The starting design is a 122-residue nanobody that lies across two helical stretches of its target, an MmcQ/YjbR family DNA-binding protein from Phenylobacterium. All structures and binding changes described here are computed, not observed.

Target: MTSDEFRALVLSFPDVEEGFNMASVVFKANGKVVARLLSQTEAMLAGMTYDERELLLESRPEVFRITPHYKDYRGVIARLAPLDSDTCRLLLERRWREAAPKSLVKAFDAAKERDRGSPA

Starting nanobody: QVQLQESGGGLVQAGGSLRLSCAASGRTEYMDAFGWFRQAPGKEREFVAAVNWNGRSSYNADSVKGRFTISRDNAKNTVSLQMNSLKPEDTAVYYCAALRLDFEPPLLEFYWGQGTQVTVSS

This is the structural model for those sequences.
Amino acid sequence: MTSDEFRALVLSFPDVEEGFNMASVVFKANGKVVARLLSQTEAMLAGMTYDERELLLESRPEVFRITPHYKDYRGVIARLAPLDSDTCRLLLERRWREAAPKSLVKAFDAAKERDRGSPA
Amino acid sequence: QVQLQESGGGLVQAGGSLRLSCAASGRTEYMDAFGWFRQAPGKEREFVAAVNWNGRSSYNADSVKGRFTISRDNAKNTVSLQMNSLKPEDTAVYYCAALRLDFEPPLLEFYWGQGTQVTVSS
Repeated sequence: MTSDEFRALVLSFPDVEEGFNMASVVFKANGKVVARLLSQTEAMLAGMTYDERELLLESRPEVFRITPHYKDYRGVIARLAPLDSDTCRLLLERRWREAAPKSLVKAFDAAKERDRGSPA
Repeated sequence: QVQLQESGGGLVQAGGSLRLSCAASGRTEYMDAFGWFRQAPGKEREFVAAVNWNGRSSYNADSVKGRFTISRDNAKNTVSLQMNSLKPEDTAVYYCAALRLDFEPPLLEFYWGQGTQVTVSS
């Protein structure tokens, strides 16, 4: 996916705010980092335990990596070009659900059920 | 649904060996990675080793390099951790874990076993 697509996807979640610090674009929900756009080609995805990161790194080394700068941060770096947008959405939604107030997550789930349509 | 069950833990003297096994049930053919993690009393869980979907790539934590070997047998749906030259510092509950990352339909899931105790006495 492109950096513009990544930005649009992150901002599609309720109450996500874009800012800039530590020399990168940062996206926060409820004051907590959801992601960073590190460059036109790489993003940092927050909300992974170190254990989960190790599994991601071994599963798809062409997509996921880590640097010494981020090794002590609970997150993983993803190369945007090979990153599938559906996988990116799943990772972002997982972190957003953790960061956002529970009432907002409940409202999001209720709206998501209406968008799937009513059962027959 | 994927379920993971560890076995092979126990009490062993320093310098000894153990082999842990992780039996995976359910749809394990779609797992992108398996790993072993451990948690000592009063400490955070830490990474031990991971192996990719076909068993041909693996990675070990520095603290166990040269002593532990992770392996995967896709035919038996098992992941093993061979632990040699055990030290008292290796005493922990050992957890098997798996990652499923799929694109059609999109799926991201992490699975954890219940853990098996390994105790290394001096």

Residues are numbered sequentially, not by an antibody scheme. The binder's CDR3 loop sets L99, L108 and F110 against a hydrophobic patch of target L55, L56, L90 and L91. CDR2 gathers around target E58, while framework residues F37, R45 and W112 meet target D51. This design is the first reference, meaning the best so far, from which each new design is made.

How would you describe the impact of F103W/L107Y on binding?

Prediction: Negligible, most likely, and the reference stays. Tryptophan rests against target R60, D84 and T87 just as phenylalanine does, so the larger ring finds no new partner. Position 107 only grazes target L90 with either side chain.

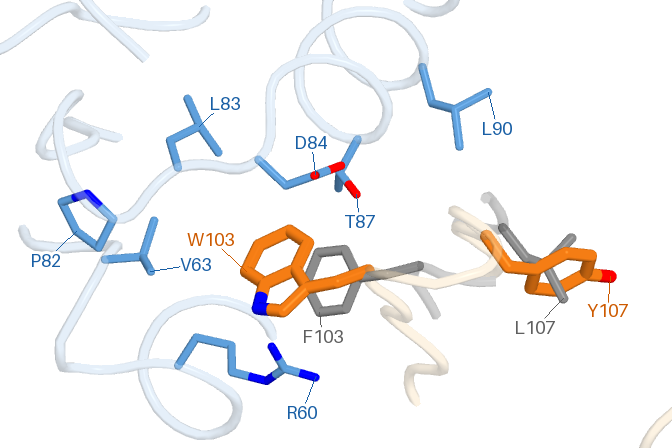
F103W/L107Y near target R60, D84, T87 and L90, with old side chains gray, new ones orange and target residues blue. Here and below, any dashes link polar atoms that lie close in one sampled model; the description keeps to bonds found in a majority of the models.

Up, down or flat: binding after A97W/L99I/F110K?

Prediction: Sharply down. In the reference, L99 and F110 cover target L55 and L56, with A97 at the edge of L55. The mutant cannot be placed reliably. Added bulk, altered branching or a charge beside these leucines could each be responsible.

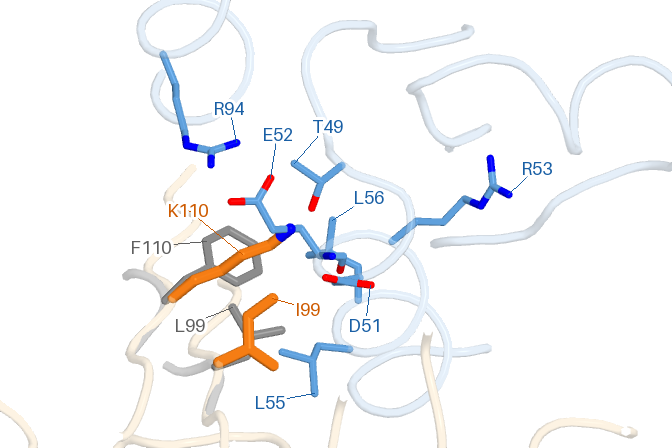
F110K and L99I, laid onto the reference pose, near target E52, L55, L56 and R94.

Does F103Y/L107R give better affinity than the reference has?

Prediction: Yes, better computed affinity, and this design becomes the reference. Tyrosine adds a hydroxyl to the ring and hydrogen-bonds to target R60, keeping contact with D84 but easing off T87. R107 only brushes target L90. The new bond is a plausible cause, though neither mutation is tested alone.

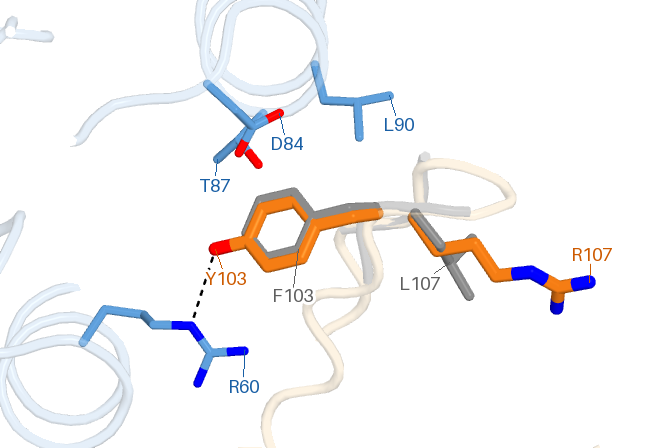
F103Y/L107R near target R60, D84, T87 and L90.

How does S58T/L101N change binding?

Prediction: It severely erodes binding, leaving no dependable pose. Binder S58 hardly meets target E58 in the reference, whereas L101 leans on target R60 and T87. Trading that leucine for a polar amide is the likelier problem.

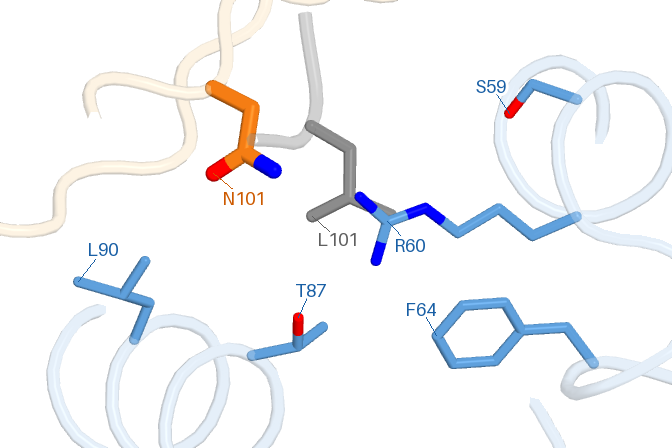
L101N near target R60, T87 and L90.

Does L101F/F110W make the nanobody a weaker binder?

Prediction: Yes, far weaker, with an uncertain placement. Both mutations enlarge side chains already in contact, L101 with target R60 and T87, and F110 with target E52, L55, L56 and R94. Both replacements are hydrophobic, so crowding is a reasonable guess.

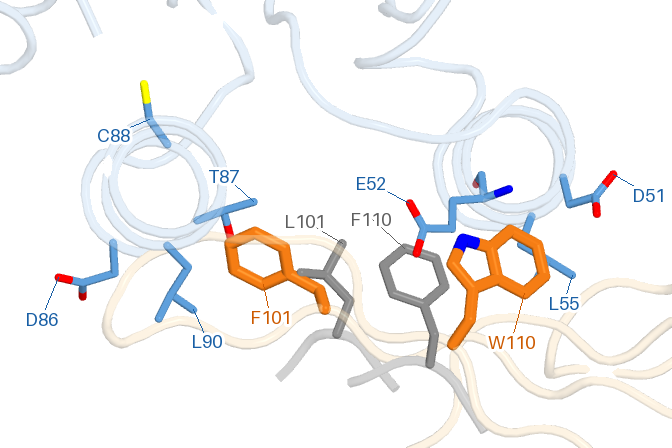
L101F/F110W, laid onto the reference pose, near target E52, L55, T87 and L90.

What impact does Y103M/F110N have on binding?

Prediction: Strongly negative, most likely. No trustworthy pose emerges, but methionine lacks the ring and hydroxyl of Y103, which bonds to target R60. Asparagine is also a poor substitute for phenylalanine against target L55 and L56. Either loss could matter.

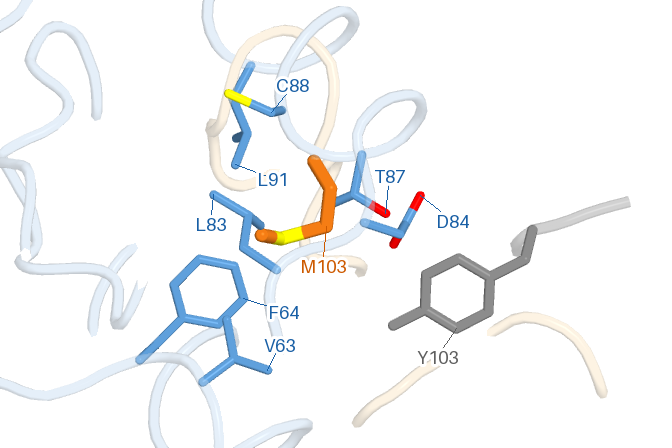
Y103M, laid onto the reference pose, near target L83, D84 and T87.

Does binding go up, go down or stay flat after S57E/Y59W?

Prediction: Far down. Binder S57 hydrogen-bonds to target E58, whereas glutamate only skims E58 and P61. Losing that bond and bringing two acids together probably hurts. At binder position 59, tyrosine lightly touches target E54 and E58, and tryptophan keeps only the latter contact.

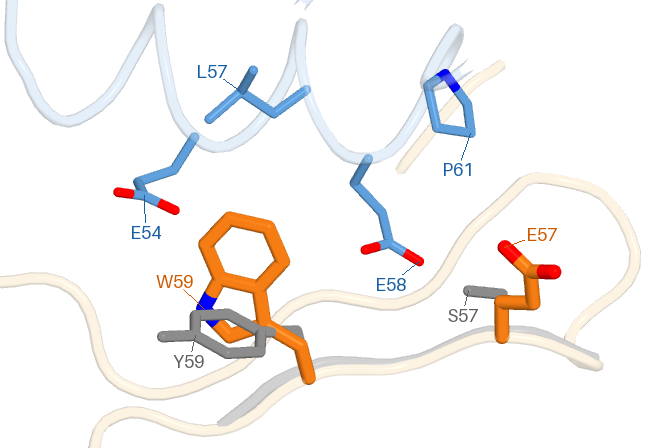
S57E/Y59W near target E54, E58 and P61.

Does S58T/P106Y/F110L improve on the reference's affinity?

Prediction: Yes, by a wide margin, and all three mutations join the reference. Binder T58 gains a backbone hydrogen bond to target E58. Where P106 simply rests on target D86 and L90, Y106 hydrogen-bonds to D86 and lies along R89 and L90. The smaller L110 meets target D51 and E52, giving up phenylalanine's packing with L55, L56 and R94.

Neighbors adjust too. Binder L101 now reaches target L56 and L90, and Y103 shifts from target D84 to D86. Binder L108 leaves target L90, and N52 loses its backbone bond to target E58. The gain may reflect this overall reseating, and no single mutation can take the credit.

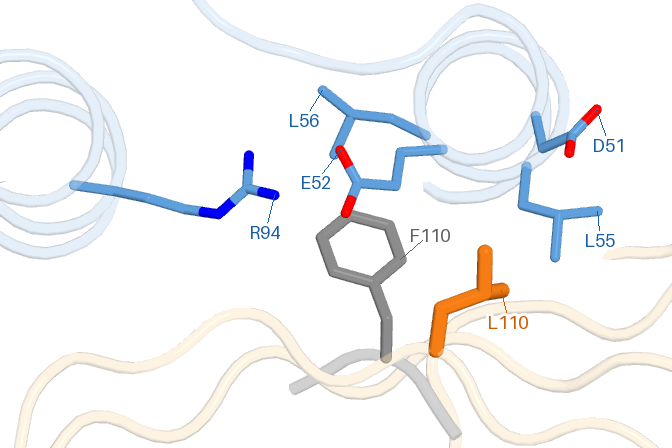
F110L near target D51, E52, L55, L56 and R94.

Briefly, what does E29F/D32N/R56S do to binding?

Prediction: It greatly weakens binding, and the contacts do not explain why. Binder positions 29 and 56 have no steady partner before or after, and position 32 still grazes target S59. L110 even gains contact with target L55. Each mutation removes a charge, so an indirect effect is possible.

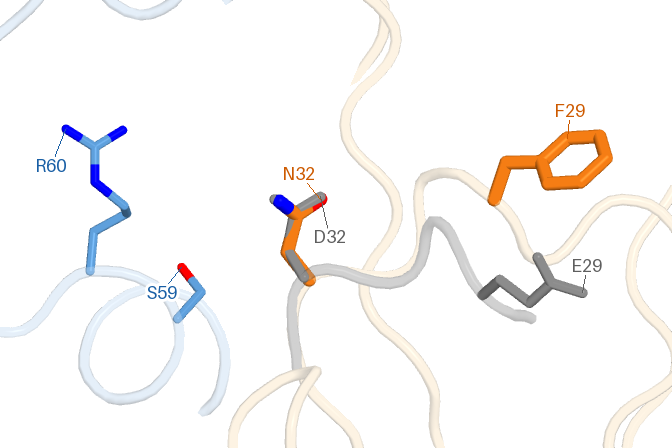
D32N and E29F, shown with target S59 and R60.

Is the nanobody a weaker binder with G35E/R107Q/L108I?

Prediction: Yes, much weaker, and its position is unresolved. G35 lies close to target L55, where a glutamate might be both cramped and buried. Isoleucine may also disturb the fit of L108 against target E52 and R94, while R107 has little direct contact to lose.

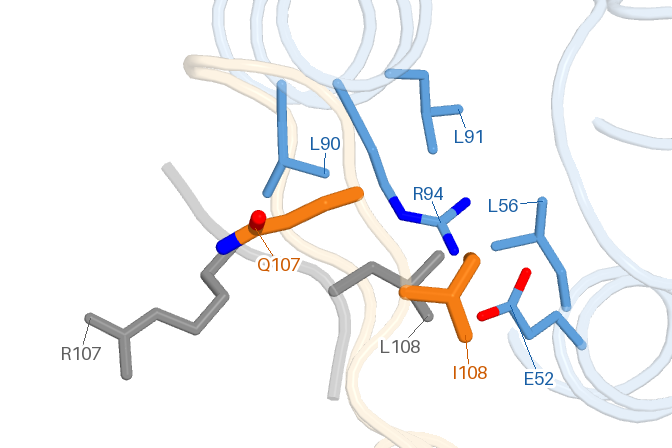
L108I and R107Q, laid onto the reference pose, near target E52, L90 and R94.

How would you describe the effect of D102N/R107P on binding?

Prediction: Very negative, most likely, with no settled pose. Both original residues merely brush target L90, so lost contacts explain little. Proline restricts the backbone and asparagine removes a charge, and either could alter the shape of CDR3.

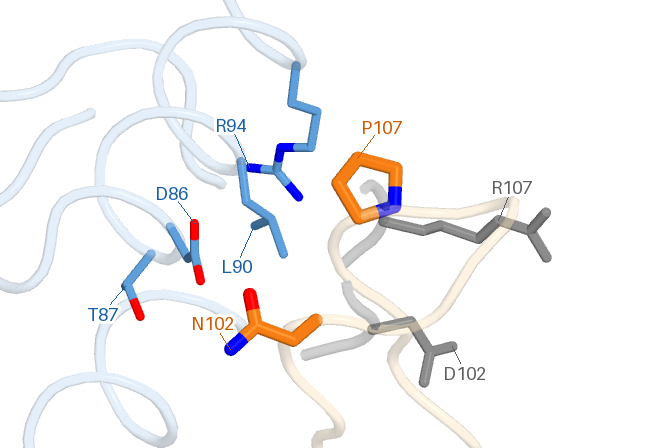
D102N/R107P near target D86, T87, L90 and R94.

Up, down or flat: binding after L101R/Y103W?

Prediction: Steeply down, and the complex cannot be modelled with confidence. Arginine would put a charge where L101 nestles against target L56 and L90. Tryptophan appears tolerated at 103 in the starting design, but here it replaces a tyrosine that hydrogen-bonds to target T87 and contacts D86 and L90, so it may contribute.

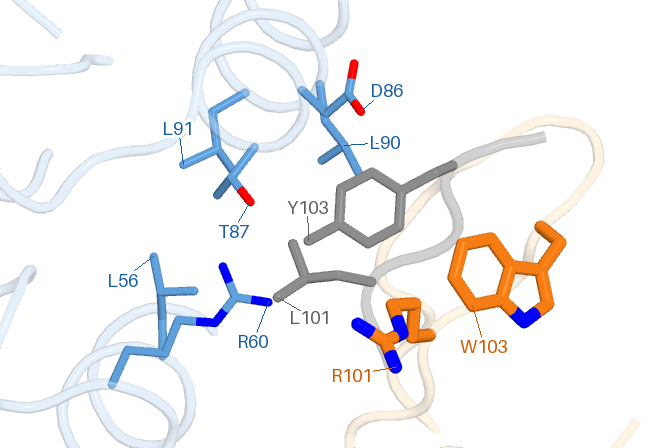
L101R/Y103W, laid onto the reference pose, near target L56, D86, T87 and L90.

Does A33I/V51A/L108F give better affinity than the reference has?

Prediction: No, far poorer affinity, without a reliable placement. Binder A33 sits against target L55 and S59, and L108 against target E52 and R94, so larger residues may not fit. V51 scarcely reaches target E58, but shrinking it could loosen the support for CDR2.

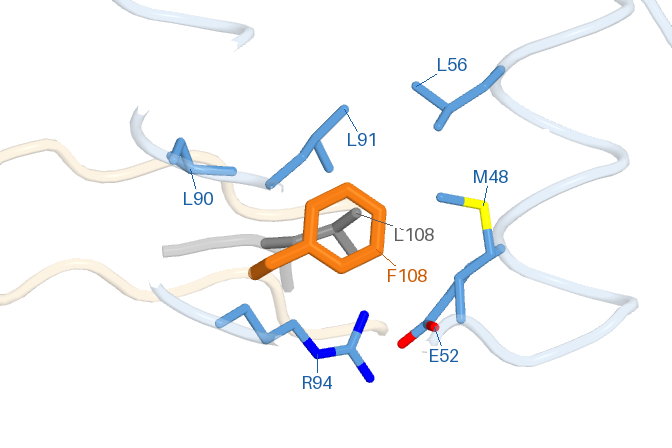
L108F near target E52, L56, L91 and R94.

In short, how does A50M/T58V/L99I change binding?

Prediction: It erodes binding badly, and no clear pose remains. Methionine may crowd target E58, which binder A50 already touches. Isoleucine branches closer to the backbone than L99 and may fit target L55 and L56 less well. Valine could in principle keep the backbone bond made by T58, so its role is unclear.

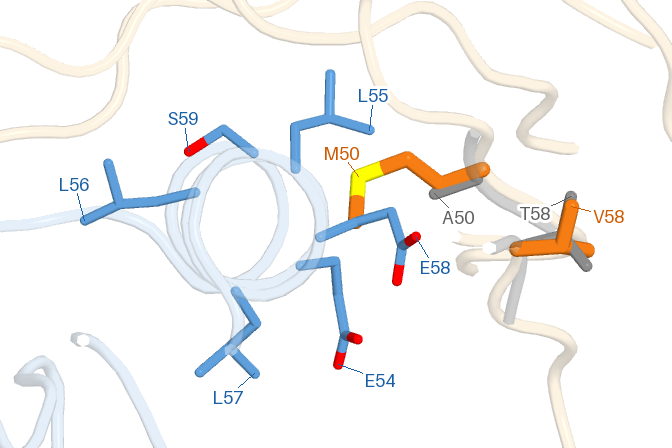
A50M and T58V, laid onto the reference pose, near target E54, L55 and E58.

Does F34L/S57R/L108I weaken the binder's hold on the target?

Prediction: Yes, greatly. R57 settles against target P61 instead of bonding to E58, despite the opposite charges. Binder N52 and T58 also lose their hold on E58, although Y59 gains contact with it. I108 keeps target E52 and trades R94 for L90 and L91, while position 34 still just grazes target L55. Disruption around E58 is a likely cause.

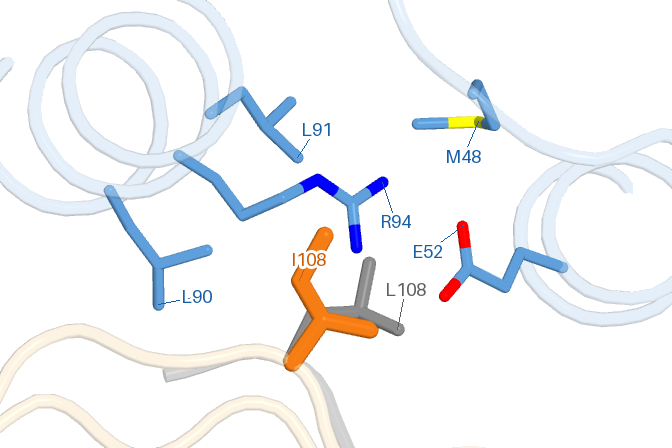
L108I near target E52, L90, L91 and R94.

What is the impact of D32N/A50S/L101I on binding?

Prediction: Strongly negative, most likely, with no credible pose. Binder D32 hardly touches target S59, A50 abuts target E58, and L101 fits against target L56 and L90. Each mutation is chemically modest, which suggests a tight fit at 50 or 101, although an indirect cost of D32N cannot be excluded.

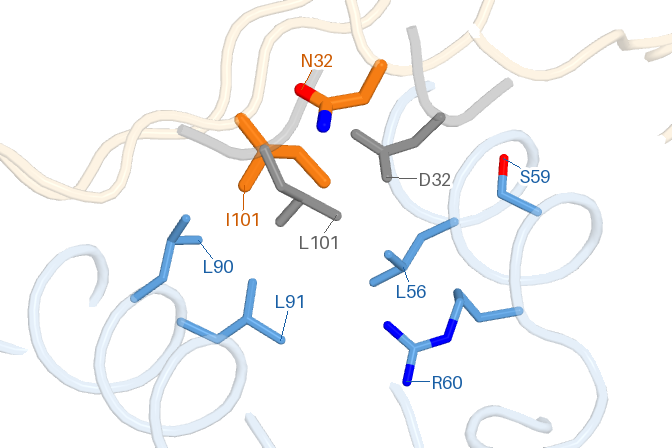
L101I and D32N near target L56, S59 and L90.

The best design overall carries S58T/F103Y/P106Y/L107R/F110L and is predicted to bind far better than the start.

Final nanobody: QVQLQESGGGLVQAGGSLRLSCAASGRTEYMDAFGWFRQAPGKEREFVAAVNWNGRSTYNADSVKGRFTISRDNAKNTVSLQMNSLKPEDTAVYYCAALRLDYEPYRLELYWGQGTQVTVSS

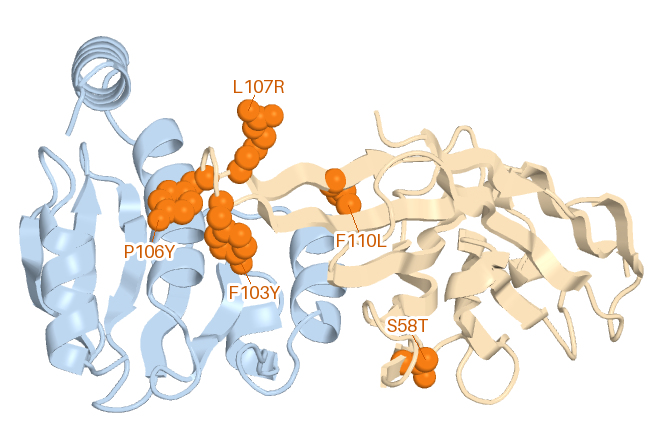
The final complex, with the target pale blue, the binder pale orange and the side chains that differ from the start as orange spheres.

The predictions favor a binder that meets target L55, L56 and L90 with leucines at 99 and 101, flanked by L108 and L110 against target E52. At 103 and 106 they favor tyrosines, which combine packing with hydrogen bonds to target T87 and D86. Around target E58 they favor compact residues: A50 and N52 for contact, and S57 and T58 for hydrogen bonds. The framework, never varied, covers target D51 with F37, W112 and a salt bridge from R45.

They disfavor designs with long charged residues at binder position 57, replacements for L99, L101 or L108, or lysine, asparagine or tryptophan at 110. Designs with added bulk at 33, 35, 50 or 97, or proline at 107, also fare poorly. Because every design combines mutations, these preferences are inferences rather than isolated effects.